Replacements in a nanobody designed against a bacterial DUF1801 domain-containing protein

The target was a bacterial DUF1801 domain-containing protein, with the sequence: MKAVAVSVDAYITGFPPATQAVLKQLRSVINTTARQAEEKISYGMPAFILHGKNLLYYAGYKNHVALYAIPNVKEFQKDYSKYKTSGKGTIQFPLDKPLPVTLIKRIVKYRIQQLTPKP

The starting nanobody, numbered sequentially along its chain, was: QVQLVESGGGSVQAGGSLRLSCAASGQTSSIYFMGWFRQAPGKEREGVAALKTSDGTTYYADSVKGRFTVSLDNAKNTVYLQMNSLKPEDTALYYCAAGLDELGFGGLLEFYDYWGQGTQVTVSA

The two are predicted to dock like this:
Amino acid sequence: MKAVAVSVDAYITGFPPATQAVLKQLRSVINTTARQAEEKISYGMPAFILHGKNLLYYAGYKNHVALYAIPNVKEFQKDYSKYKTSGKGTIQFPLDKPLPVTLIKRIVKYRIQQLTPKP
Amino acid sequence: QVQLVESGGGSVQAGGSLRLSCAASGQTSSIYFMGWFRQAPGKEREGVAALKTSDGTTYYADSVKGRFTVSLDNAKNTVYLQMNSLKPEDTALYYCAAGLDELGFGGLLEFYDYWGQGTQVTVSA
């Protein structure tokens, strides 16, 4: 059983180097797109918090990384069809393929809008 | 077509322990996550502890880590929550939940499909 990480940095260093590189890229894309979001460990995995609410979670696995709390809306249906998804807000990105950075940015921006109060 | 029945709730003084049980019946082979959530008066339901049935991965809220242990008896389709070093802040209605989504994770209530009726835990100072 793996020890529970106390920081996002510690979480990532617990993986093989190739997986670390992908997790760092994913972290960077989310962080730069959601500059106001706070990072923390929640339920043993990295999370981004915005306006006191969970923006997104991500995790590393043997052959993929996963992103959680993604929007389940028609706008993304075609994009999601290229990946393994749950329909309940999970998408998996294989480690042996480049991350879809543009798609991830769109997901983050949509989530920011969902969590931003409207006047 | 999963039924969940919690038991083991009660009243205890701070520093005490309780063990909750949740027996699952029905189509239990479809369960990928079993977990415990709680709801205190005036608060939203929050995740406490859960596990993934395929590999035993556990998930804990920061507030209970080191004090609570979730475990599964596969032969009985029963998940347990051992709660030690209880605090008044742990007072809540505790719900067992089962999730059927293989791709989910144990900390978020959106991934759970079936819920028990809840068992009350009260911790006095």

All structures and binding effects described here were computed, and none was measured.

The first mutant was L103N/F105Y/D113P. In the binder's CDR3, Leu103 had rested against target residues Lys84, Thr85, Ser86 and Thr90, Phe105 against Tyr43, Met45, Tyr57 and Tyr68, and Asp113 had formed a salt bridge with Lys88. Predicted binding was much weaker, and no reliable complex emerged. Losing nonpolar packing or the charge pair could explain this, but the replacements were not separated.

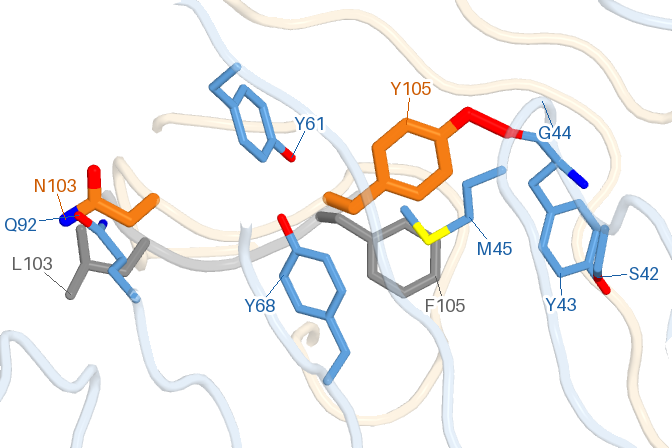
F105Y and L103N near target Tyr43, Met45 and Tyr68, with old side chains gray, new ones orange and target residues blue. The close-ups each come from a single predicted structure, whose polar contacts are dashed; the text goes by what most predictions agree on, which may be fewer bonds.

In Y59N/F111K, the binder lost Tyr59 of CDR2, which had grazed target Tyr43 and Met45, and Phe111, which had lain against Lys88. The predicted effect was strongly negative. The binder could not be placed with confidence, perhaps because two rings were gone and a positive charge now faced the target's lysine.

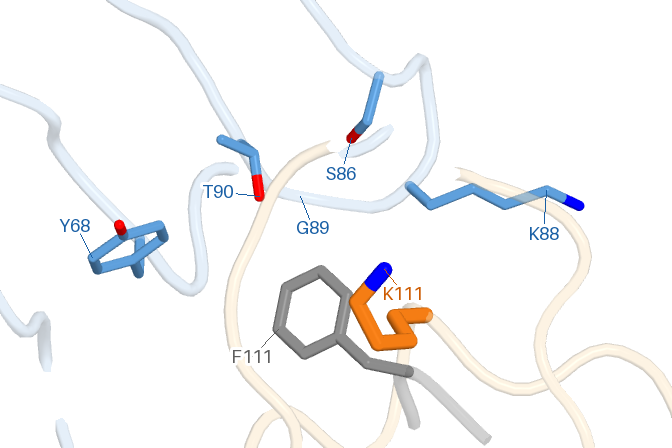
F111K with target Tyr68, Ser86 and Lys88.

G104Q added a side chain at binder Gly104, which had only brushed target Tyr68 and Thr90. The calculation strongly disfavored it and gave no dependable pose. The loop may have needed glycine's small size or backbone freedom here.

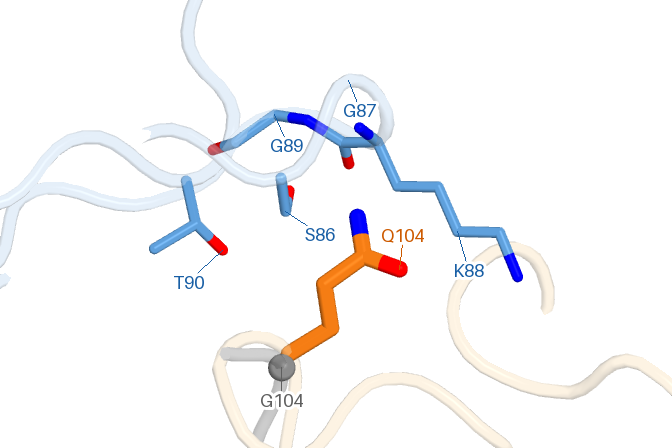
G104Q beside target residues Ser86 to Thr90.

D113W replaced only the binder aspartate that paired with target Lys88. This mutant was far less likely to bind, by the model, and its position was uncertain. A bulky, neutral indole cannot form a salt bridge, so the result suggested that the charge pair mattered, although crowding was also possible.

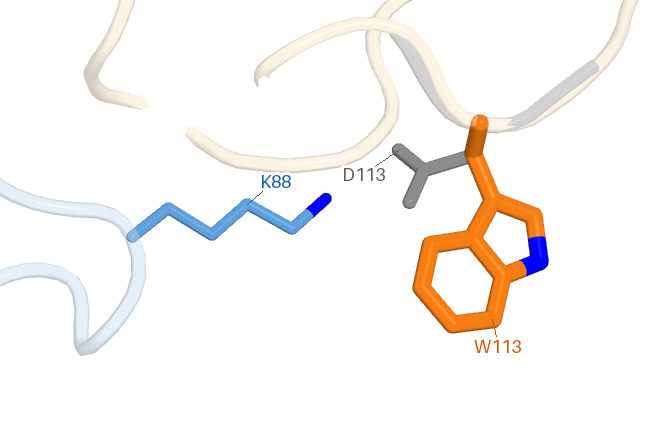
D113W and target Lys88.

E110G removed the side chain of binder Glu110, which had made marginal contact with target Lys88. It was predicted to be highly deleterious, leaving no well-defined complex. So light a contact did not explain the loss; glycine may have loosened the loop or removed a longer-range attraction to the lysine.

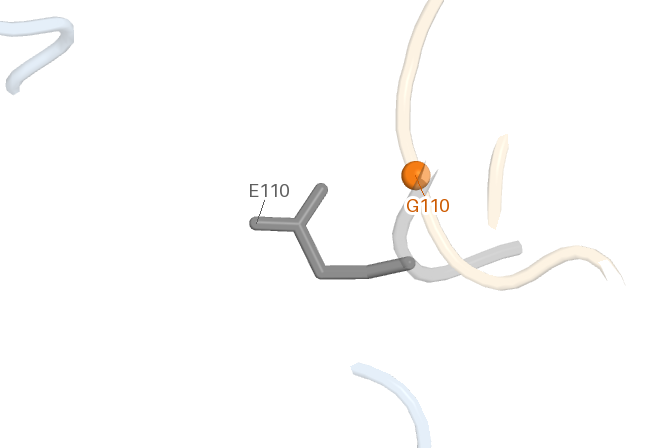
E110G, with no target residue near enough to be drawn.

The next mutant, L108M, altered a binder leucine that sat against target Tyr57. Predicted binding was stronger. Met108 kept that contact and also reached Ala69, probably because its longer, unbranched side chain extended farther over this nonpolar surface. It became the best design so far.

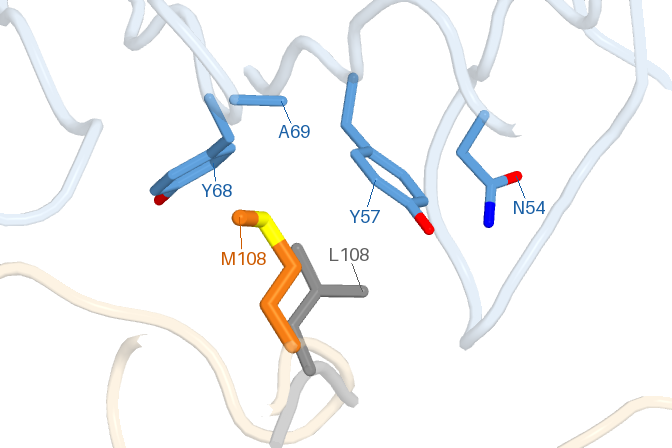
L108M with target Tyr57, Tyr68 and Ala69.

D101S/G107P/M108L was built on that design. Binder Asp101 had hydrogen-bonded to target Ser86 and touched Lys88, Gly107 had skimmed Tyr43, and Met108 had covered Tyr57 and Ala69. The combination was strongly disfavored, with no credible pose. Leucine at 108 had supported a complex in the starting design, so the shortened residue 101 or a loop stiffened by proline seemed the likelier cause.

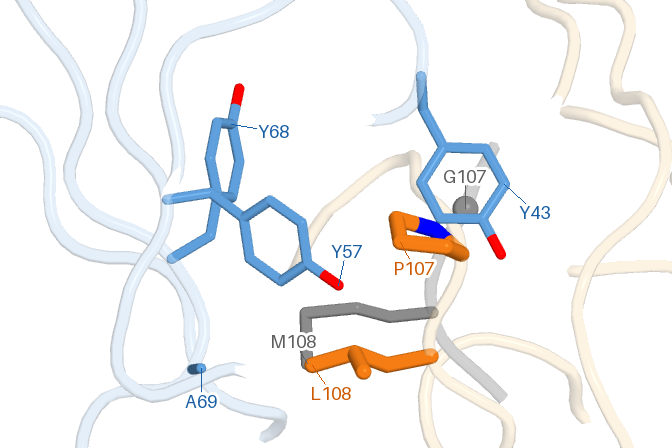
M108L and G107P near target Tyr43, Tyr57 and Ala69.

F105M/G107E changed the binder ring lying among target Tyr43, Met45, Tyr57 and Tyr68, together with the glycine at the edge of Tyr43. The model rated binding as much less likely and did not settle on a complex. Glutamate may have fitted poorly in place of glycine, though this pair alone could not show which replacement was responsible.

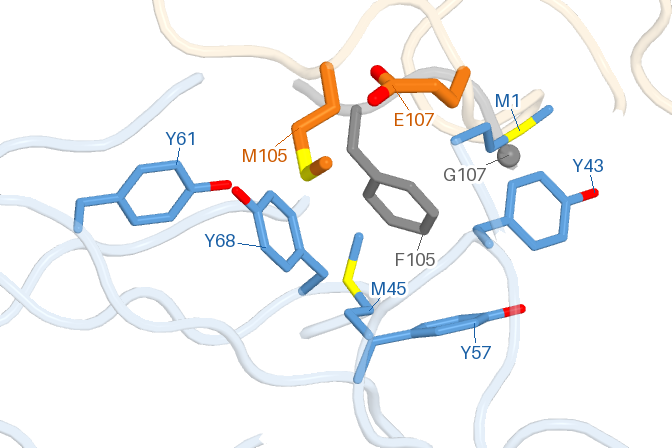
F105M and G107E near target Tyr43, Met45, Tyr57 and Tyr68.

L103E/F105M paired the same replacement at 105 with one at binder Leu103, which had contacted target Lys84 to Ser86 and made a backbone hydrogen bond with Thr90. The predicted effect was positive, and this became the best design so far. Glu103 occupied a different site, lying against target Tyr61, with backbone hydrogen bonds to Tyr61 and Tyr68 and a hydrogen bond to His64. Met105 retained all four partners of the phenylalanine and added Ser42.

Elsewhere, binder Ala50 and Tyr59 gained packing against target Tyr43, and Tyr59 against Val4, while binder Gly47 lost its hydrogen bond to Tyr43 and Asp101 its hold on Ser86 and Lys88. The binder appeared to have shifted, plausibly anchored by the glutamate. Methionine at 105 was thus acceptable in this setting, implying that the previous mutant had suffered from Glu107 or from lacking Glu103.

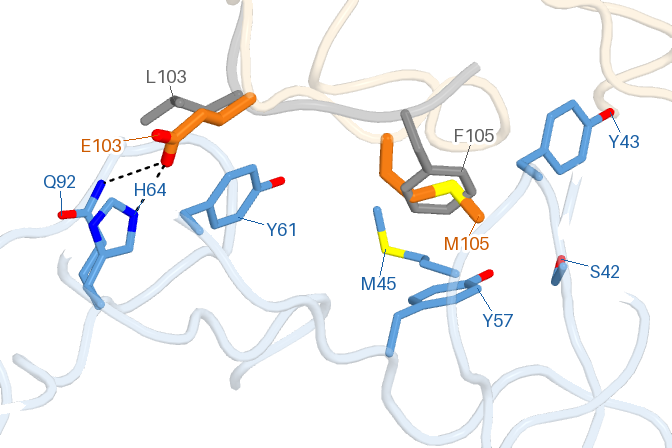
L103E and F105M with target Tyr43, Tyr57, Tyr61 and His64.

D55Q/G106S/F111M followed. Binder Asp55 had barely reached target Met1 and Lys2, Gly106 had grazed Tyr43, and Phe111 now lay against Tyr68 and Lys88. The set was predicted to be beneficial and was carried forward as the best design so far. Gln55 had no persistent partner, Ser106 still only grazed Tyr43, and Met111 kept Lys88 alone, while binder Glu110 lost packing against that lysine. These contacts did not account for the gain, and no single replacement could be credited.

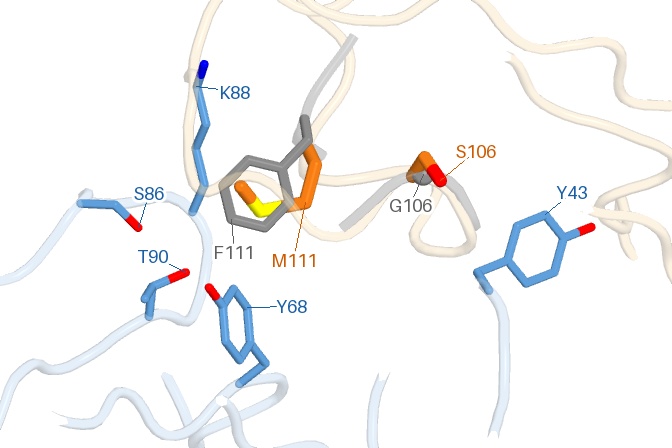
F111M and G106S near target Tyr43, Tyr68 and Lys88.

Y59W enlarged binder Tyr59, which by then rested on target Val4, Tyr43 and Gly44. Predicted binding fell sharply, and no trustworthy pose remained. The indole may have been too large for a site that fitted tyrosine closely, or the hydroxyl may have been needed.

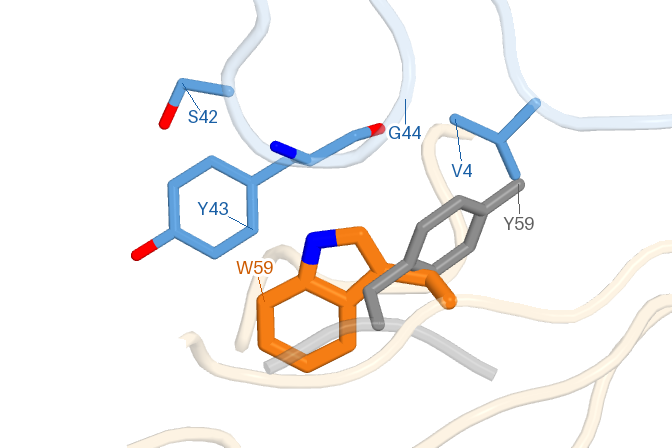
Y59W with target Val4, Tyr43 and Gly44.

Y59Q/E103A/G107F changed the same tyrosine, the binder glycine near target Tyr43, and Glu103, whose hydrogen bonds now involved target Tyr61, His64, Tyr68 and Gln92. The calculation heavily disfavored this mutant and could not position it reliably. Alanine has no side chain capable of hydrogen bonding, but the lost ring at 59 or the added bulk at 107 could equally have contributed.

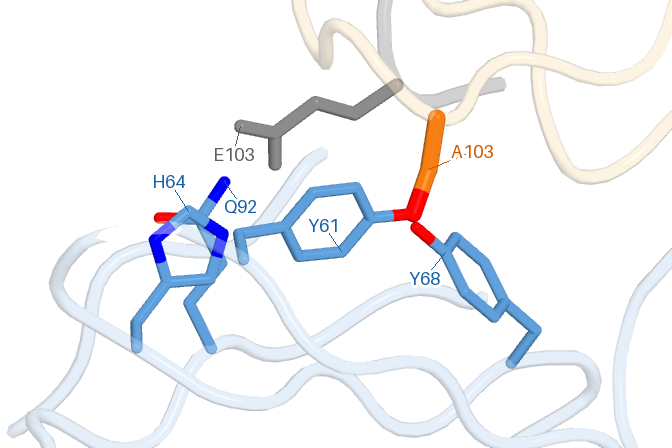
E103A with target Tyr61, His64, Tyr68 and Gln92.

In Y59V/E110L, aliphatic residues replaced the binder tyrosine on target Val4, Tyr43 and Gly44 and the glutamate at the fringe of Lys88. The predicted effect was large and negative, with no convincing complex. Valine was probably too short to cover the tyrosine's site, and leucine, like glycine earlier, removed the charge at 110.

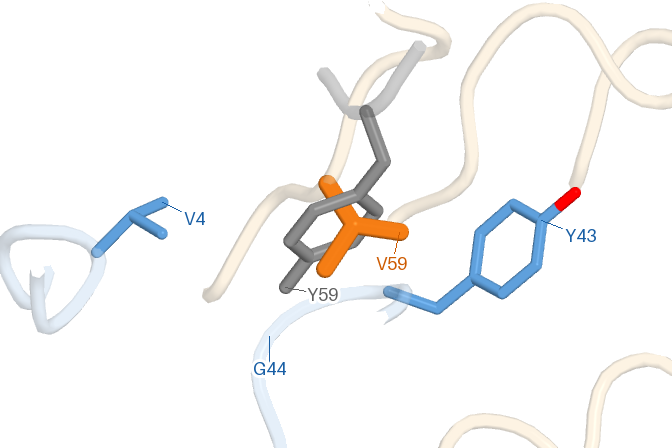
Y59V with target Val4, Tyr43 and Gly44.

E102D/M105F shortened binder Glu102, which had no lasting target contact, and restored phenylalanine where Met105 met target Ser42, Tyr43, Met45, Tyr57 and Tyr68. Predicted binding was weaker. Phe105 touched the same residues and Asp102 remained free, so the contacts offered no explanation. Flexible methionine may have fitted the site better, but an effect of Asp102 on the loop was not excluded.

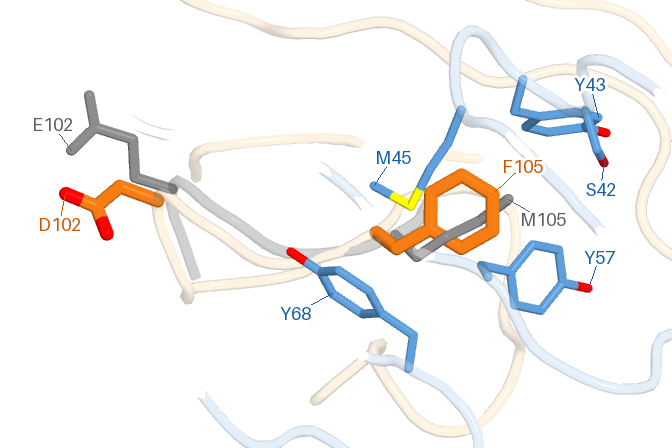
M105F and E102D, with target Ser42, Tyr43, Met45, Tyr57 and Tyr68.

Q55T/Y59F/S106F altered binder Gln55, which had no steady partner, Tyr59 on target Val4, Tyr43 and Gly44, and Ser106 at the edge of Tyr43. By the model, it was far less likely to bind, and its placement was unresolved. A large ring at 106 may have crowded the interface, or the missing hydroxyl at 59 may have mattered.

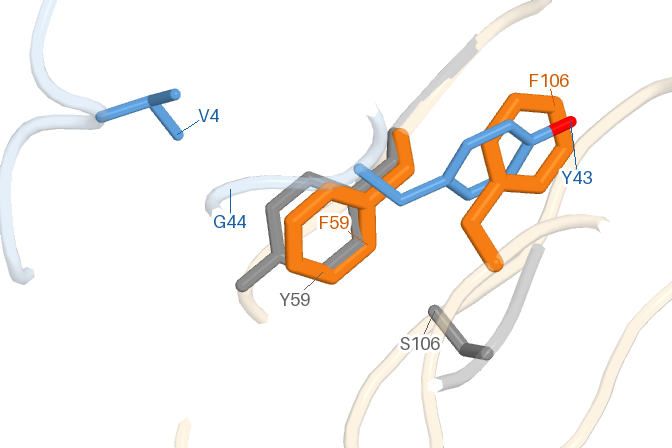
Y59F and S106F near target Val4, Tyr43 and Gly44.

D101E/E110G changed two acidic binder residues that only lightly touched the target, Asp101 at Ser86 and Glu110 at Lys88. It was predicted to be severely deleterious and yielded no secure pose. E110G alone had done similar harm in the starting design and may have been sufficient here, leaving the effect of D101E unknown.

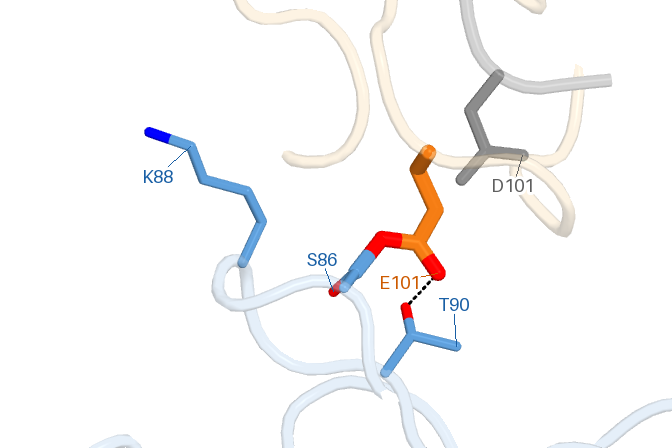
D101E with target Ser86, Lys88 and Thr90.

The best design overall carried D55Q/L103E/F105M/G106S/L108M/F111M. Its modelled interface was confident, and its predicted binding was much stronger than that of the starting nanobody. Its sequence was: QVQLVESGGGSVQAGGSLRLSCAASGQTSSIYFMGWFRQAPGKEREGVAALKTSQGTTYYADSVKGRFTVSLDNAKNTVYLQMNSLKPEDTALYYCAAGLDEEGMSGMLEMYDYWGQGTQVTVSA

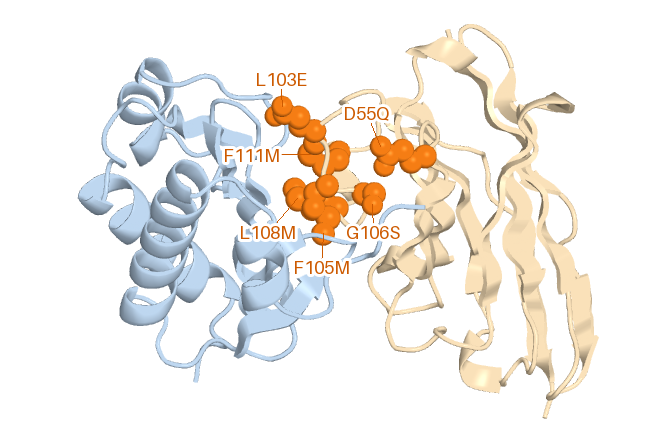
The final complex, with the target pale blue, the binder pale orange and side chains that differ from the start as orange spheres.

On this target, the predictions favored flexible nonpolar side chains over the tyrosine-rich surface: binder Met105 among target Ser42, Tyr43, Met45, Tyr57 and Tyr68, and Met108 against Tyr57, Tyr68 and Ala69. They favored a hydrogen-bonding glutamate at binder position 103, facing target Tyr61, His64 and Gln92, and tyrosine at 59 over Val4, Tyr43 and Gly44, with binder Ala50 also against Tyr43. Target lysines were met by acids, Lys88 by binder Asp113 and Lys40 by framework Asp62, while binder Met111 lay against Lys88. Of the retained replacements, only L108M was tested alone.

The calculation disfavored losing the acids at binder positions 110 and 113, placing glutamine at 104, and enlarging Tyr59 to tryptophan. Every other mutant that replaced Tyr59 or Gly107 was also strongly disfavored, although always in combination with other changes. The predictions therefore favored keeping that tyrosine and the CDR3 glycines at 104 and 107, even though those glycines made little contact with the target.